Side-chain swaps in a minibinder against NusG

The target is the bacterial transcription termination/antitermination protein NusG.

Target sequence: MAQVQPTVRKRWYAVHVMTGQEEKVKQLIERRAKVLGLEDKFGRIVIPRERDTQSRRSGGERHVFPGYILVEMVLDEETWHLVRRTPGVTGFVGAQEGRTDRSGVPVIQPLRDQEVEAILRMMGEEAVRPRAIWHKGETVRIKSGPFADTVGRIEEVNTQRQTLVVMVNLLGRETPVEVDFAQVERV

Starting binder sequence: SLSSEEEERIRLRFLRAMYELFRAYIRAWRRYFEGEISREELRRRLREIHREAERVRRAYRRARQ

A model of the two together, with the target as the first chain:
């Protein structure tokens, strides 16, 4: 029956470029991908810039990582040569020393999803507040849901699911209640 | 003047150092977003990373002369 053809996924790679040439290199990679018929192997190209705070400059983007761009791409012999040979590119960062594939392309570690997320948040995709750090033993108020306005003590913290087990007093008994981080506030 | 092999070795050393600084930069931001460090501590770490990156870039330029 059906032949399953794996979908080739674009991954994110960090590329070092000459400081000050980030925008030029971005545009040149995009143009070269079109000319060489490799557009389908590239996605976004992002220049990391911190969104300025009100205490800095109006309009306020600046290069947080001078000399880096992030490229969403399928890494193979053709795309590696395209990027590597683009004027202004120093090279991919994250290459594993002395390791290449059969085509001579270095084995390059792509960015993890968490790293990409952090960069996009750093760039001010939204106003981002640090996530609350919760510890066992802290007293919290439940803000919403069926236990709204109940005060209890944190018994367990699950950072993966972003949930807490809060011990609340219901009808004279301490009862564990599972709530999301977003549903509580410190008292 | 530098041979092709020497230039490549210098380039790869530079890229390795810049990769470590890139990772440190991202880790500082992640810890800030996860609430593990304050905004003030983030600024301190970023300043240190920027200073080290300047040192690495300067060493790279010198090695290529």
């Amino acid at each position: 029956m059906a032949q399953v053809q794996p979908t080739v996924r674009k991954r994110w790679y960090a590329v070092h470029v000459m400081t000050g040439q980030e925008e030029k290199v971005k545009q040149l990679i995009e143009r070269r991908a079109k000319v060489l018929g490799l557009e389908d192997k590239f996605g976004r190209i992002v220049i990391p810039r911190e969104r300025d705070t009100q205490s800095r400059r109006s309009g306020g983007e600046r290069h947080v990582f001078p000399g880096y761009i992030l490229v969403e791409m399928v890494l193979d012999e053709e795309t590696w040569h395209l990027v590597r040979r683009t004027p202004g590119v120093t090279g991919f960062v994250g290459a594993q020393e002395g390791r290449t594939d059969r085509s001579g392309v270095p084995v390059i570690q792509p960015l993890r999803d968490q790293e990409v997320e952090a960069i996009l948040r750093m760039m001010g995709e939204e106003a981002v507040r640090p996530r609350a750090i919760w510890h066992k033993g802290e007293t919290v108020r439940i803000k919403s849901g069926p236990f709204a306005d109940t005060v209890g003590r944190i018994e367990e913290v699950n950072t993966q699911r972003q949930t807490l087990v809060v011990m609340v007093n219901l009808l004279g008994r301490e009862t564990p209640v599972e709530v999301d981080f977003a549903q509580v506030e410190r008292v | 003047s530098l041979s092709s092999e020497e230039e490549e070795r210098i380039r790869l050393r530079f890229l390795r150092a810049m990769y470590e600084l890139f990772r440190a930069y991202i880790r500082a931001w992640r810890r800030y977003f996860e609430g593990e460090i304050s905004r003030e501590e983030l600024r301190r770490r970023l300043r240190e990373i920027h200073r080290e990156a300047e040192r690495v870039r300067r060493a790279y330029r010198r090695a290529r002369q």

Every structure and outcome here comes from computation, with no assay behind it.

Mutant 1. Applied to the starting binder, L15I was predicted to be very detrimental to binding. Leu15, in the binder's first helix, had rested against target strand residues His16, Thr90 and Gly91, whereas Ile only grazed Thr90 and Val93. The two side chains are equally large and greasy, so shape probably mattered: Ile branches closer to the backbone and may not reach the same surface. The starting design stayed.

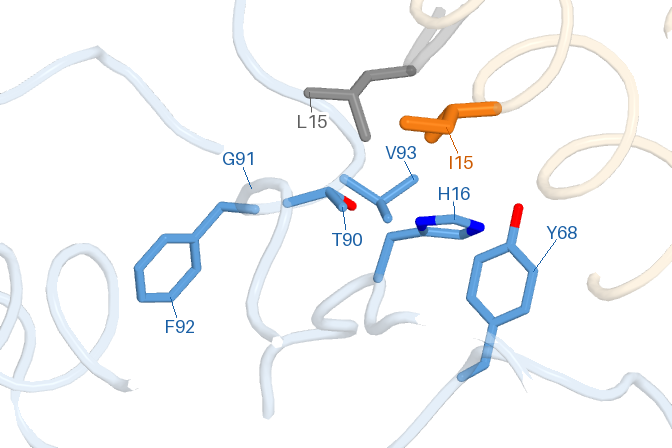
L15I near target His16, Thr90, Gly91 and Val93, with the old side chain gray, the new one orange and target residues blue. Here and below, any dashes link polar atoms that lie close in one sampled model; only those that persist from model to model count as bonds in the text.

Mutant 2. F14Y+F22M was expected to lower affinity sharply. At binder position 14, Tyr kept Phe's contact with target His16 and added a hydrogen bond to it, but lost Thr90. Binder Phe22 had lain against target Ala14, Phe65, Tyr68, Leu70, Leu111 and Ile119, and Met let go of Leu70 and Ile119. The binder also shifted on the target. Neither swap could be blamed individually, and both were dropped.

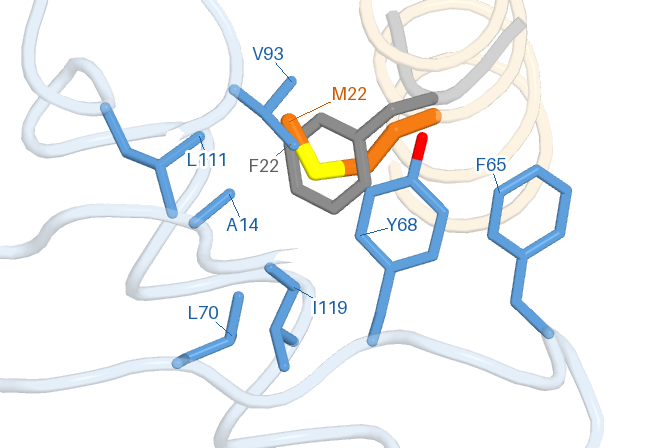
F22M among target Ala14, Phe65, Tyr68, Leu70, Leu111 and Ile119.

Mutant 3. For F14Q, the prediction was strongly unfavorable. The ring of binder Phe14 had covered target His16 and Thr90, but Gln only brushed His16, and binder Met18 lost its contact with His16 too. A flexible, polar side chain seemed a poor substitute for a flat nonpolar face against these strands. Phe14 stayed.

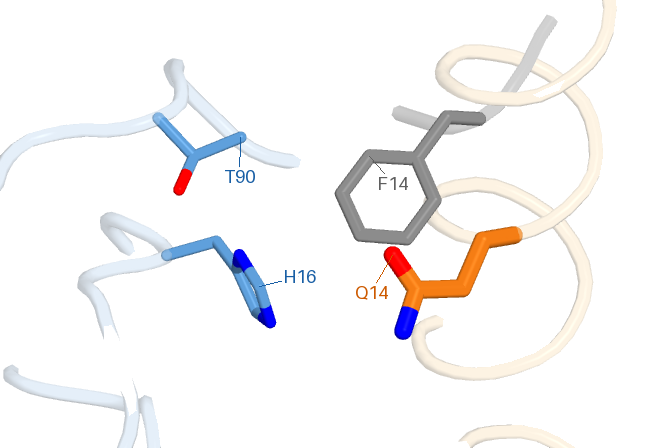
F14Q beside target His16 and Thr90.

Mutant 4. L15Q+E36M was predicted to do serious harm to binding. The mutant could not be placed reliably on the target, so there were no new contacts to read. Binder Glu36, in a loop, had made no lasting target contact, while Leu15 had met target His16, Thr90 and Gly91. That made the polar Gln the likelier culprit, though the pair could not prove it. Neither swap was kept.

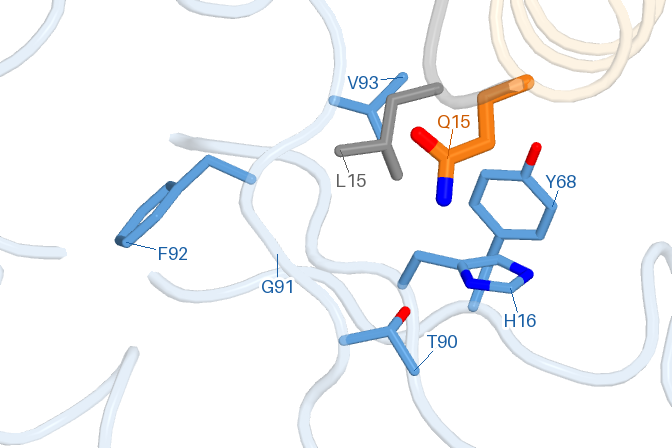
L15Q near target His16, Thr90 and Gly91.

Mutant 5. W29M+H50Q was expected to raise affinity. In the binder's first helix, Trp29 had touched target Glu50 and Met122, whereas Met settled against the helical patch of Ala118, Ile119 and Met122. In the second helix, Gln50 kept the hydrogen bond that His had made to the target's Val64 backbone and added contact with Pro66. Elsewhere, binder Leu42 reached target Met122, binder Arg43 formed a salt bridge with target Glu50, and binder Arg57 hydrogen-bonded to target His16. Binder Leu15 and Arg30 lost their close contacts with target His16 and Gln114, respectively. Slimmer side chains may have let the second helix engage better, though the credit belonged to the pair. This became the best design so far.

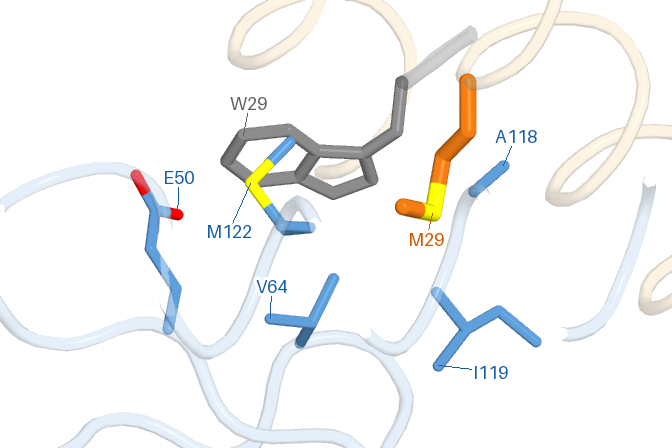
W29M near target Glu50, Ala118, Ile119 and Met122.

Mutant 6. R11M came out as highly unfavorable for predicted binding. Binder Arg11 had leaned against target Arg84, despite their shared positive charge, and hydrogen-bonded to the backbone of target Thr90. With Met, no trustworthy complex emerged. Met removes the repulsion but cannot donate a side-chain hydrogen bond, so the link to Thr90 was plausibly the more important feature. Arg11 stayed.

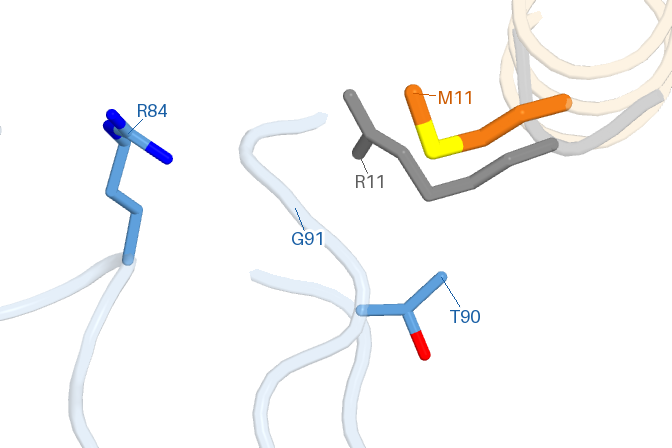
R11M beside target Arg84 and Thr90.

Mutant 7. Applied to the best design so far, F22L+R30M was predicted to benefit binding. Binder Leu22 kept target Phe65 and Tyr68 but gave up Phe's contacts with Ala14, Leu70 and Leu111. Binder Arg30 had only skimmed target Gln114 and Glu115, and Met lay properly against both. Binder Arg23 gained a salt bridge with target Glu115, while also nearing the like-charged Arg112. Some earlier gains disappeared: binder Leu42, Arg43 and Gln50 lost target Met122, Glu50 and Pro66, respectively. A closer fit along the target helix may have outweighed these losses, but the contacts did not settle it or separate the swaps. Both were carried forward.

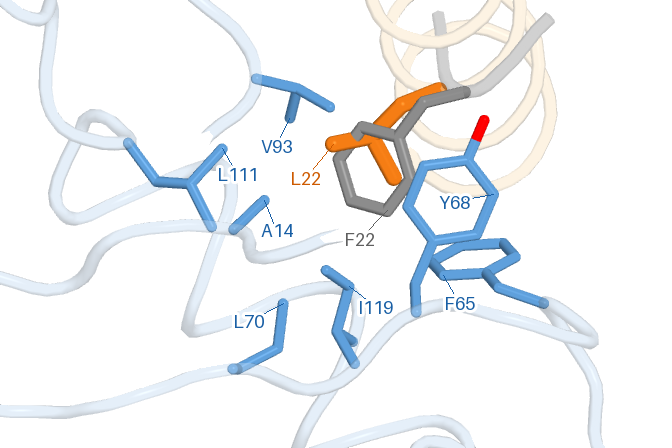
F22L among target Ala14, Phe65, Tyr68, Leu70 and Leu111.

Mutant 8. R39A was expected to leave affinity about where it was. Arg39, in the binder's second helix, had made only glancing contact with target Glu50, and Ala made no steady contact at all. Opposite charges so loosely paired probably contributed little. The swap was not adopted.

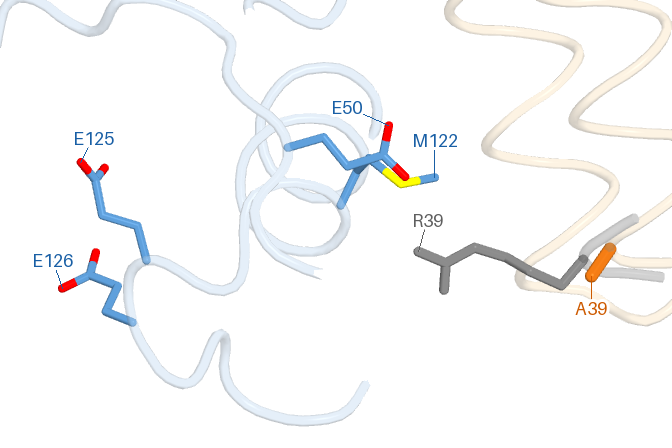
R39A near target Glu50 and Met122.

Mutant 9. The computed effect of I26N was a large loss of binding. Ile26, in the binder's first helix, had sat against Glu115 and Ile119 of the target helix, and with Asn the binder had no dependable docked position. Burying an amide against a greasy side chain like Ile119 costs it its water partners, which could explain the result. Ile26 stayed.

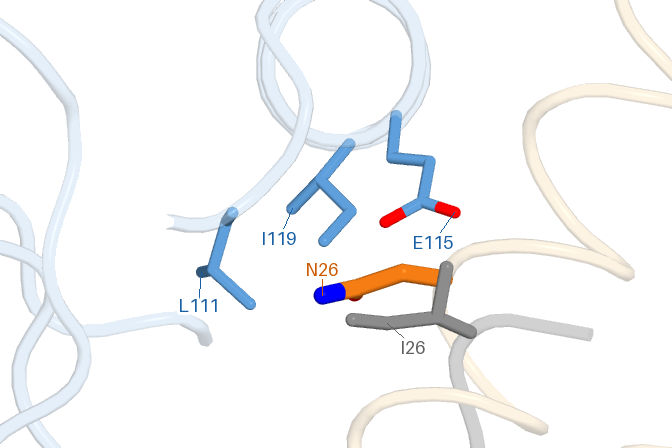
I26N facing target Leu111, Glu115 and Ile119.

Mutant 10. Y25G was predicted to be beneficial for binding. Binder Tyr25 had hydrogen-bonded to the backbone of target Val64 and pressed against Val64 and Phe65 in that loop, while Gly hardly met Phe65. Its neighbors gained, however: binder Ile26 reached target Phe65, Met29 made contact with Ala118, and Leu42 regained Met122. Gly usually destabilizes a helix, so the likely explanation was that removing the bulky ring let the surrounding side chains seat better. This became the best design so far.

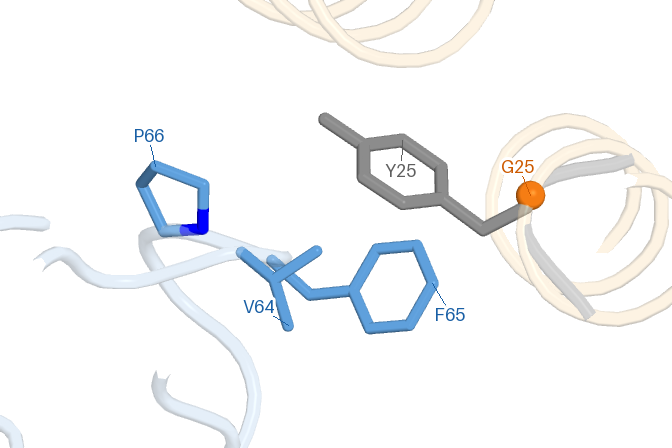
Y25G beside target Val64, Phe65 and Pro66.

Mutant 11. R11Y was expected to leave affinity essentially intact. Like Arg, binder Tyr11 hydrogen-bonded to the target's Thr90 backbone. It also lay against Thr90 and replaced the like-charge encounter with target Arg84 by a hydrogen bond, although binder Leu15 and Tyr60 lost their own contacts with Thr90. Set beside R11M, this suggested that the position needed a hydrogen-bond donor more than a charge. Arg11 was retained.

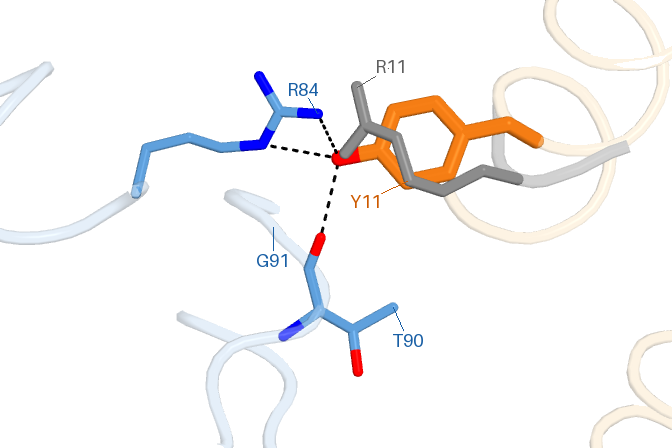
R11Y beside target Arg84 and Thr90.

Mutant 12. For L15Y+F33E, the prediction was unfavorable. Binder Tyr15 kept Leu's contacts with target Thr90 and Gly91, reached Val93 and hydrogen-bonded to the Thr90 backbone. Binder Leu12 also met target Glu97, but binder Arg11 lost its hold on both Arg84 and Thr90. At the far end of the helix, binder Phe33 had covered target Ala118, Arg121 and Met122, and Glu offered only a salt bridge to Arg121. Displacing Arg11, losing that nonpolar cover, or both could have done the damage. The pair was dropped.

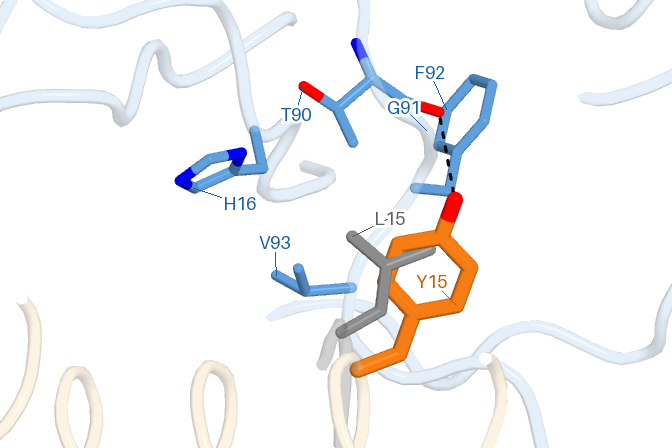
L15Y near target Thr90, Gly91 and Val93.

Mutant 13. I26E+R43I was predicted to be severely detrimental to binding, and its placement on the target was uncertain. Binder Ile26 had been tucked against target Phe65, Glu115 and Ile119, so Glu would bring a negative charge next to greasy residues and another acid. Binder Arg43 had by then regained its salt bridge with target Glu50, close to the like-charged Arg62, and Ile could not make that bridge. I26N cast suspicion on position 26, but either swap could have contributed. Neither was kept.

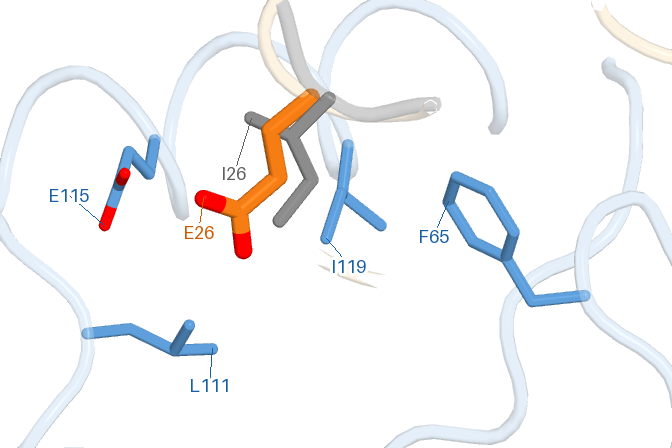
I26E, overlaid on the earlier design's pose, near target Phe65, Glu115 and Ile119.

Mutant 14. L15R+L46Y was expected to lower affinity greatly. In the binder's second helix, Tyr46 touched target Val64 and Phe65 just as Leu had. Binder Arg15 traded Leu's fit against target Thr90 and Gly91 for contact with Val93 and a hydrogen bond to the Thr90 backbone. As with Tyr15, binder Arg11 lost target Arg84 and Thr90, hinting that a long donor at position 15 competes for the same spot. Tyr46 could not be cleared of blame, and both swaps were dropped.

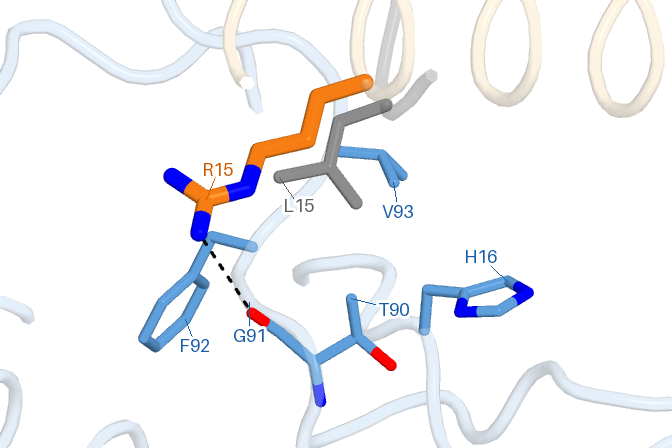
L15R near target Thr90, Gly91 and Val93.

Mutant 15. Y19T had no appreciable effect on predicted binding. Binder Tyr19 had rested on target loop residues Val93 and Gly94. Thr kept the Val93 contact and hydrogen-bonded to the Gly94 backbone, which may have made up for the missing ring. Tyr19 was retained.

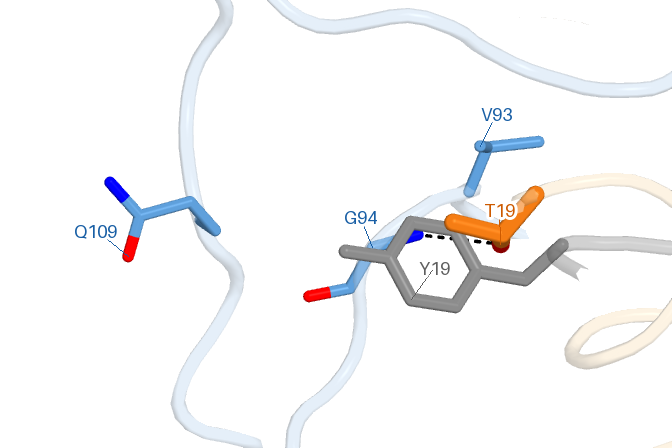
Y19T beside target Val93 and Gly94.

The best design overall was mutant 10, carrying F22L+Y25G+W29M+R30M+H50Q. It was predicted to bind far better than the starting design, with a confidently modelled interface.

Final binder sequence: SLSSEEEERIRLRFLRAMYELLRAGIRAMMRYFEGEISREELRRRLREIQREAERVRRAYRRARQ

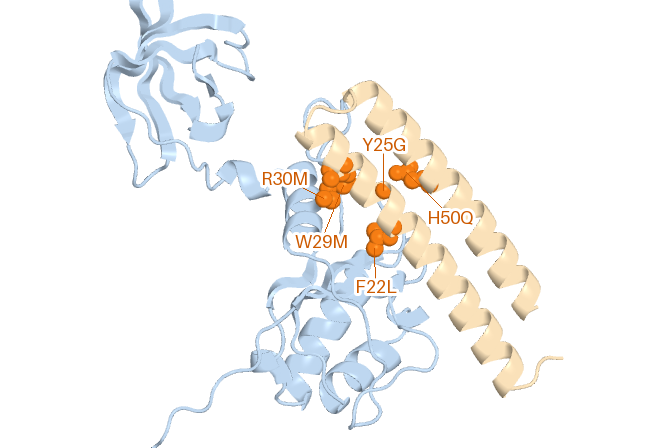
The whole final complex, with the target pale blue, the binder pale orange and the side chains that differ from the start as orange spheres.

Against NusG, the predictions favored a first helix running from the target's strands to its helix. At the strand end, they favored a hydrogen-bond donor, Arg or Tyr, at binder position 11 for the target's Thr90 backbone, Phe14 over target His16 and Thr90, and Leu15 against target Thr90 and Gly91. Binder Met18, never varied, also met target His16 and Tyr68.

Farther along, they favored nonpolar side chains of moderate size. Binder Ile26 met target Phe65 and Ile119, with Gly25 apparently making room. Binder Leu22, Met29 and Met30, each introduced as part of a pair, continued that surface across target Phe65, Tyr68 and the helix from Gln114 to Met122, with binder Phe33 at the end. The second helix added Leu42 against target Met122, Leu46 and Gln50 at the target's Val64 loop, and polar links from Arg43 to target Glu50 and from Arg57 to target His16. Binder positions 19 and 39 tolerated the smaller residues tried.

The predictions argued against polar residues at binder position 26, Gln at 14, Met at 11 and a bulky ring at 25. Every mutant that replaced Leu15 also fared worse, though only Ile was tried alone. New hydrogen bonds and salt bridges did not rescue mutants that gave up an existing close fit.